Designing a minibinder against a sodium:proton antiporter

Our target is a sodium:proton antiporter from Alphaproteobacteria.

Here is the target sequence: MTRLFAWTRLLLIFLRELALATWDTIKAVLGATHKLSPAILAVPLDLRSDAAITLFANMVTLTPGTTSLEVSEDKRTLYVHCLDAPDPEAAIRGMKSSLERAVMEALP

And here is the starting binder, our first baseline: VSEEVRRIIRAAYDAFDAMREMVEAAERIVDDAGGDDEKRELLRDARNSVERSEEFGPFLARKIIRADEERQRA

Backbone model:
């Protein structure tokens, strides 16, 4: 029961993040202003297992505008390239509060 | 597999399809307007992400289906 809800929630959160990022890309391309603020984010990981970190990193890369670059040697940080992160701390908080939390609940 | 899990998975695949269609529509608008390479590249990245996410969908679906079947087994 709990595993069913956790995996289903992960799917729904991933779909939401994918849709929002896709829509943001379309708006940027079709809008009057087209400014990107590229950044490399140092995302502190609460995930501890290799499987959970790998899943999270893969899902980040599947999201438009973000690419997982490397997990630090101590497995405490995921480095992510963002095409557009004008507020890097908000982007980090968003990844942690939605996708990372959902992965943690699906793969404890 | 319960009917609710089947509906959720179908809705997810419909959502992937809708996102892909939205990106394709934006690509046509940019191409018709004689858009620049930067706009095309951004849309190509978005298309690739949606298409790869559709390929990832079966992995998530299998996890959900397996969890539902384990819940139903005595």

Every structure and every effect on binding described here is a computed prediction, not a laboratory measurement.

1. A12Y seems to diminish affinity. On the binder's first helix, A12 rests against target L11. Tyrosine keeps that contact and also reaches target L15, so touching more of the target is not enough. The ring may be too bulky for this spot, and we keep alanine.

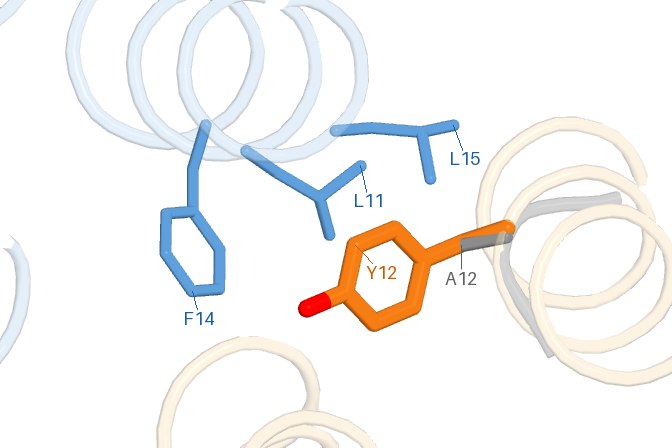
A12Y beside target L11, F14 and L15, with the old side chain in gray, the new one in orange and target residues in blue. Only one of the repeated predictions is pictured each time, with dashes for its possible hydrogen bonds; the discussion ignores those that don't recur across predictions.

2. Next is A12N+L60F, whose predicted binding is weaker than the baseline's. Asparagine adds target L15 to its contact with L11, while position 60, on the binder's second helix, extends from target W7 and L11 to L10 and M59. A polar amide among leucines could be costly, as could a rigid ring replacing leucine. We cannot separate the two, and keep neither.

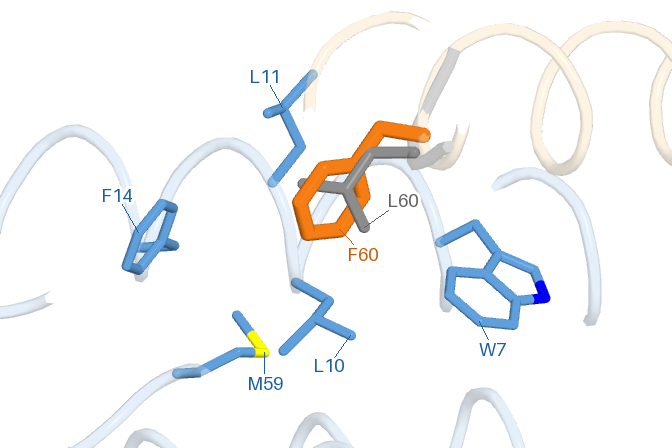
L60F with target W7, L10, L11, F14 and M59.

3. The S53A variant is thought to leave this binder better able to bind the target. On the second helix, serine lies against target F14, whereas alanine touches both F14 and L18. Removing a hydroxyl from these oily surroundings plausibly lowers the cost of burial. S53A joins the baseline.

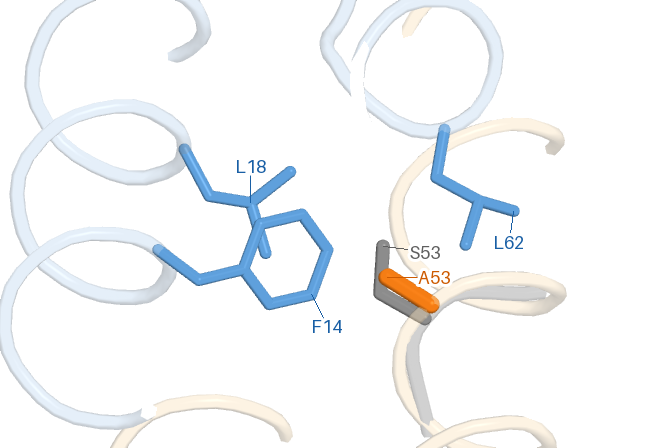
S53A with target F14, L18 and L62.

4. E21S+K63M is probably a wash for binding. Binder position 21 has no lasting contact with the target before or after. At 63, methionine lies against target W7 as lysine does, perhaps standing in for lysine's hydrocarbon stem. Binder L60 also picks up target F14, but the baseline stands.

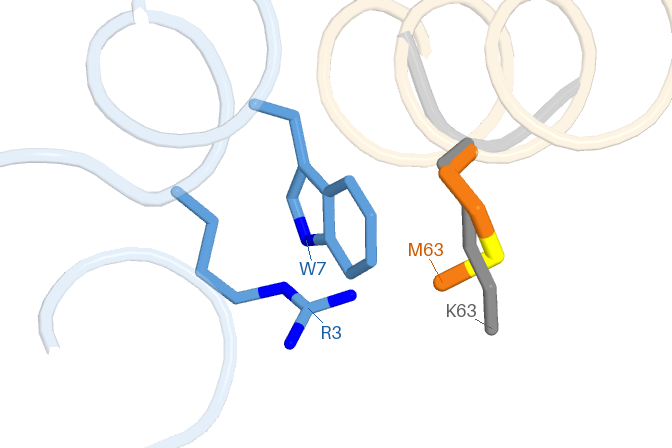
K63M with target R3 and W7.

5. R52Y leads to a large loss of predicted affinity. This second-helix arginine only grazes target T61 and L62, while tyrosine settles against L62. That closer contact does not explain the loss. Arginine stays.

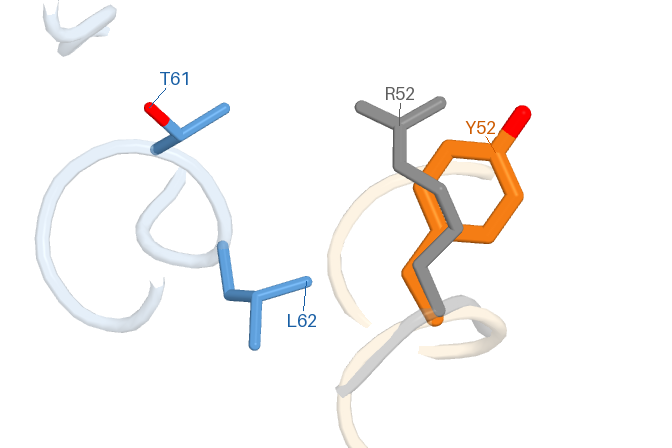
R52Y with target T61 and L62.

6. E70D seems to leave predicted affinity intact. Near the binder's C-terminus, E70 forms a salt bridge with target R3, which the shorter aspartate does not maintain. We can infer that this bridge contributes little. With no gain, we stay with glutamate.

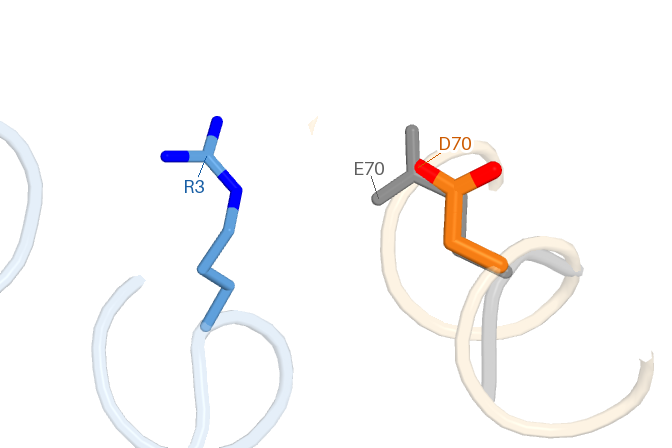
E70D with target R3.

7. For I64W+E70I, modelled binding is far weaker than the baseline's. Tryptophan meets the same target residues as I64, namely W7, T8 and L11, and isoleucine at 70 gives up the salt bridge. Elsewhere, binder A53, F56 and F59 lose target L18, M59 and W7, respectively. Since the bridge looks dispensable, the likelier cause is a large ring wedging the helices apart, though the pair leaves this unproven. Both mutations are dropped.

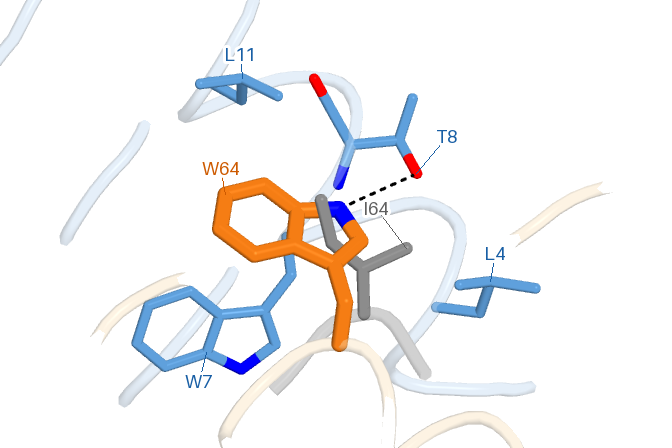
I64W with target L4, W7, T8 and L11.

8. The M19I+R66E variant is expected to leave the binder better able to bind. On the first helix, M19 touches target L18 and A19; isoleucine holds both and adds T22. Binder A15 and F16 gain target L15 and L11, respectively, while binder A46 loses target T25. The branched side chain may seat this helix more snugly. Position 66 makes no stable contact either way, but its charge reversal could matter too. Both mutations enter the baseline.

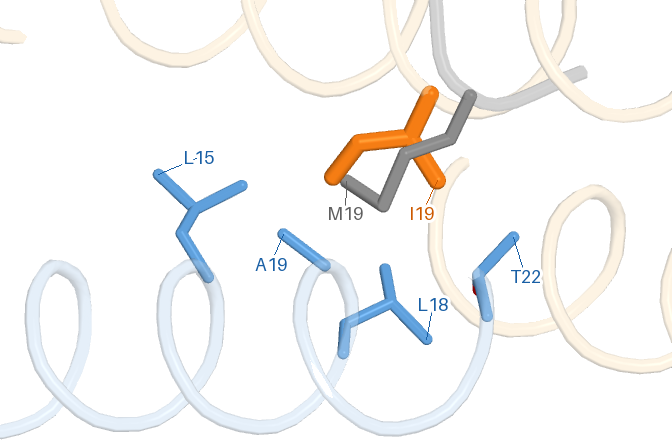
M19I with target L15, L18, A19 and T22.

9. K63M on its own is a probable wash. Either side chain lies against target W7, which suggests that this contact does not need a positive charge. The baseline is unchanged.

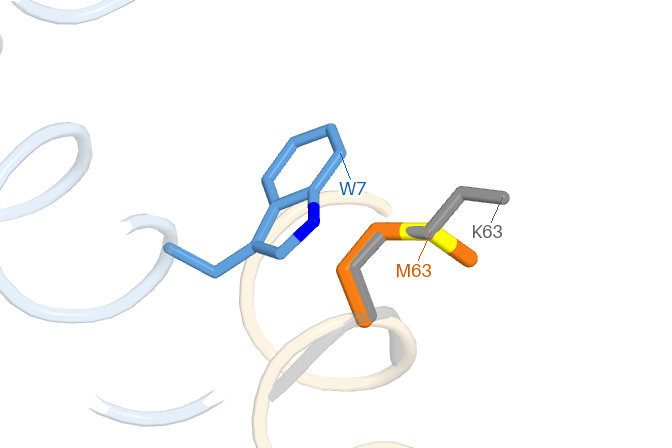
K63M with target W7.

10. A67L gives predicted affinity on par with the baseline. Late in the second helix, alanine touches target R3 and L4, and leucine adds W7. There appears to be room for a larger side chain but little reward for filling it, so we keep alanine.

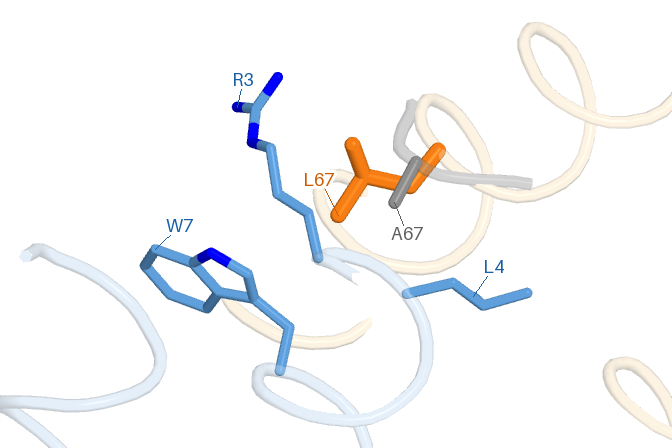
A67L with target R3, L4 and W7.

11. I19M+I64M seems to diminish affinity in the model. Returning to methionine at 19 gives up target T22, and the contacts that binder A15 and F16 gained in variant 8 disappear. Methionine at 64 still meets target W7, T8 and L11. Compact isoleucine may fit better than a flexible chain at either site or both. We retain both isoleucines.

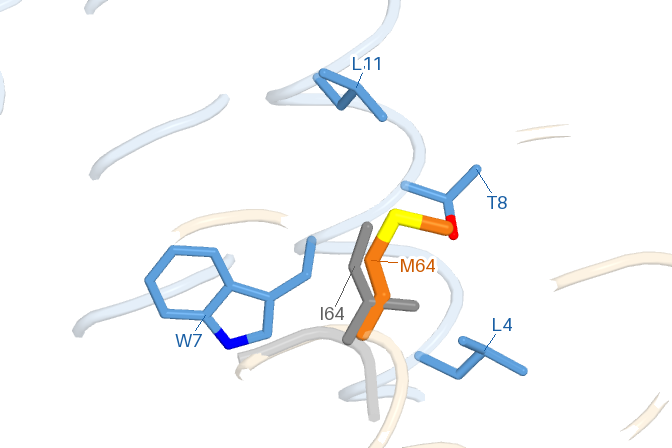
I64M with target L4, W7, T8 and L11.

12. Now take K63F+I64N, whose computed binding is far weaker than the baseline's. Phenylalanine at 63 keeps target W7. Asparagine at 64 also keeps W7 and forms hydrogen bonds with target T8, including its backbone, but loses L11. Binder F59 and L60 come away from target W7 as well. The hydrogen bonds probably fail to repay the lost hydrophobic packing, although phenylalanine may share the blame. Neither mutation is kept.

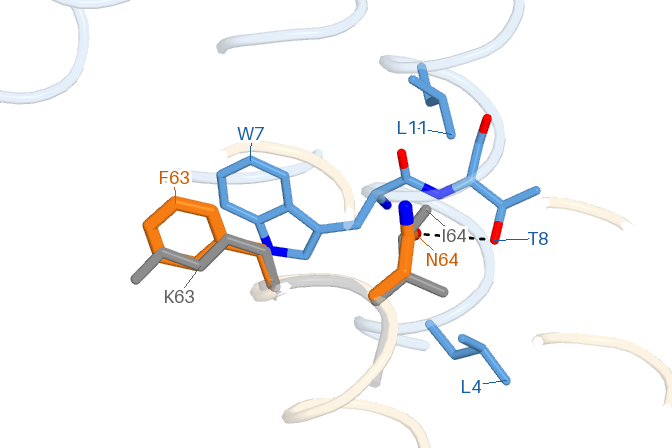
K63F+I64N with target L4, W7, T8 and L11.

13. The A53Y+R71Q variant is predicted to leave the binder much less able to bind. A53 nestles against target F14 and L18, but tyrosine holds only F14. At 71, arginine's contact with target L4 fades to a light brush of T2 and L4. Binder K39 and D45 gain hydrogen bonds to the target's backbone at V29 and G65, hinting that the binder shifts, perhaps to accommodate the ring. We set both mutations aside.

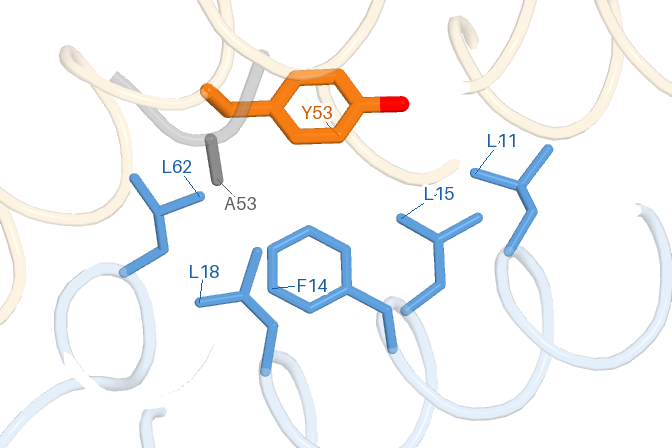
A53Y with target L11, F14, L15, L18 and L62.

14. K63M+R71A probably makes no difference to binding. Methionine again preserves the contact with target W7, while alanine at 71 lets go of target L4. That contact seems expendable, which points toward tyrosine as the trouble in the previous variant. The baseline holds.

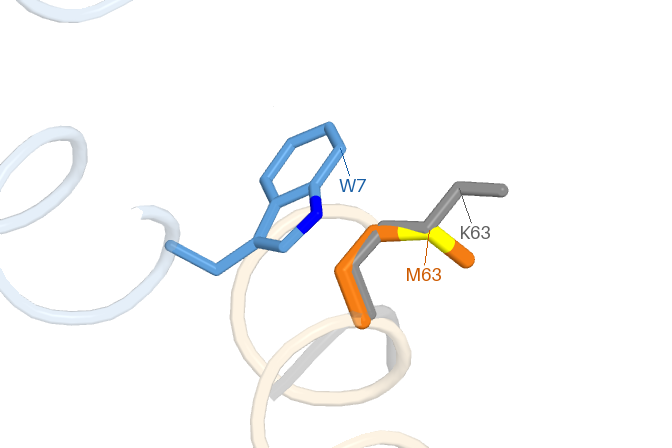
K63M beside target W7.

15. F16M+L60M brings a large loss of predicted affinity. On the first helix, F16 spans target L11, F14, L15 and L18, and methionine retains only L15. Binder A15 and A53 also lose target L15 and L18, respectively. At 60, methionine keeps target W7 and L11 and adds L10 and M59. Losing the broad aromatic contact is the more obvious explanation, but neither mutation is tested alone, and neither carries forward.

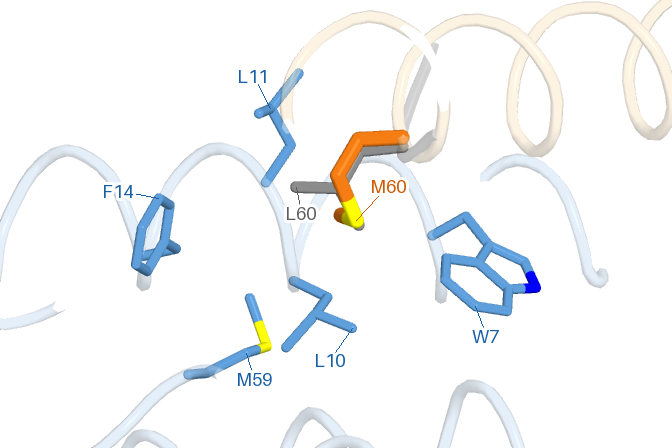
L60M with target W7, L10, L11, F14 and M59.

16. E54R+K63M seems to enhance predicted affinity. Position 54, on the second helix, has no persistent target contact as glutamate or arginine, and position 63 stays on target W7. Binder L60 gains target F14, but it does so in variant 4 without benefit, so the contacts do not explain the result. Because K63M alone is neutral on this same baseline, the gain appears to need E54R, perhaps through longer-range electrostatics. We keep both.

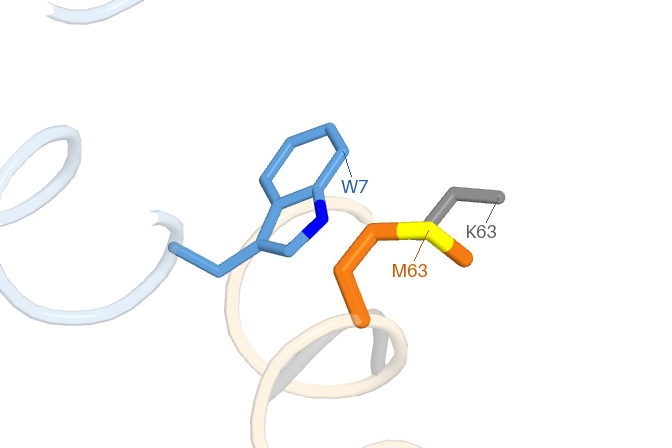
K63M next to target W7.

The best design therefore carries M19I+S53A+E54R+K63M+R66E. It is predicted to bind far better than the starting binder, and its interface is modelled with confidence.

Here is its sequence: VSEEVRRIIRAAYDAFDAIREMVEAAERIVDDAGGDDEKRELLRDARNSVERAREFGPFLARMIIEADEERQRA

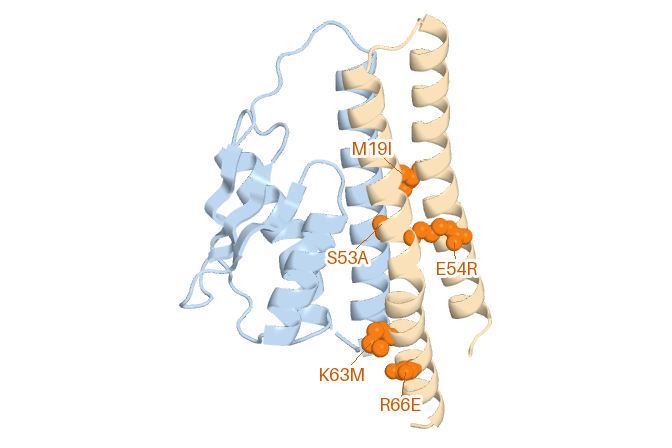
The whole final complex, with the target in pale blue, the binder in pale orange and side chains that differ from the start as orange spheres.

So what does this target want from a binder? The predictions favor two helices presenting a closely fitted hydrophobic face. At its center, aromatic F16, branched I19 and small, nonpolar A53 cover the target from L11 to T22. Binder L60 and I64 supply medium-sized aliphatic chains against target W7 and L11. Binder M22 on target W23 and I26, and binder F56 on target L55, M59 and L62, extend this face, though neither is varied here.

The edge is more forgiving. Binder position 63 accepts lysine or methionine, 67 accepts alanine or leucine, and the contacts of 70 and 71 appear optional. Outside the direct contacts, the predictions favor arginine over tyrosine at 52, and they favor R54 and E66, each tested only alongside another mutation.

What they disfavor are variants that put bulky rings at binder positions 12, 53 or 64, polar side chains at those same sites, or methionines in place of the core residues. For this target, a side chain's fit appears to matter more than how many neighbors it touches.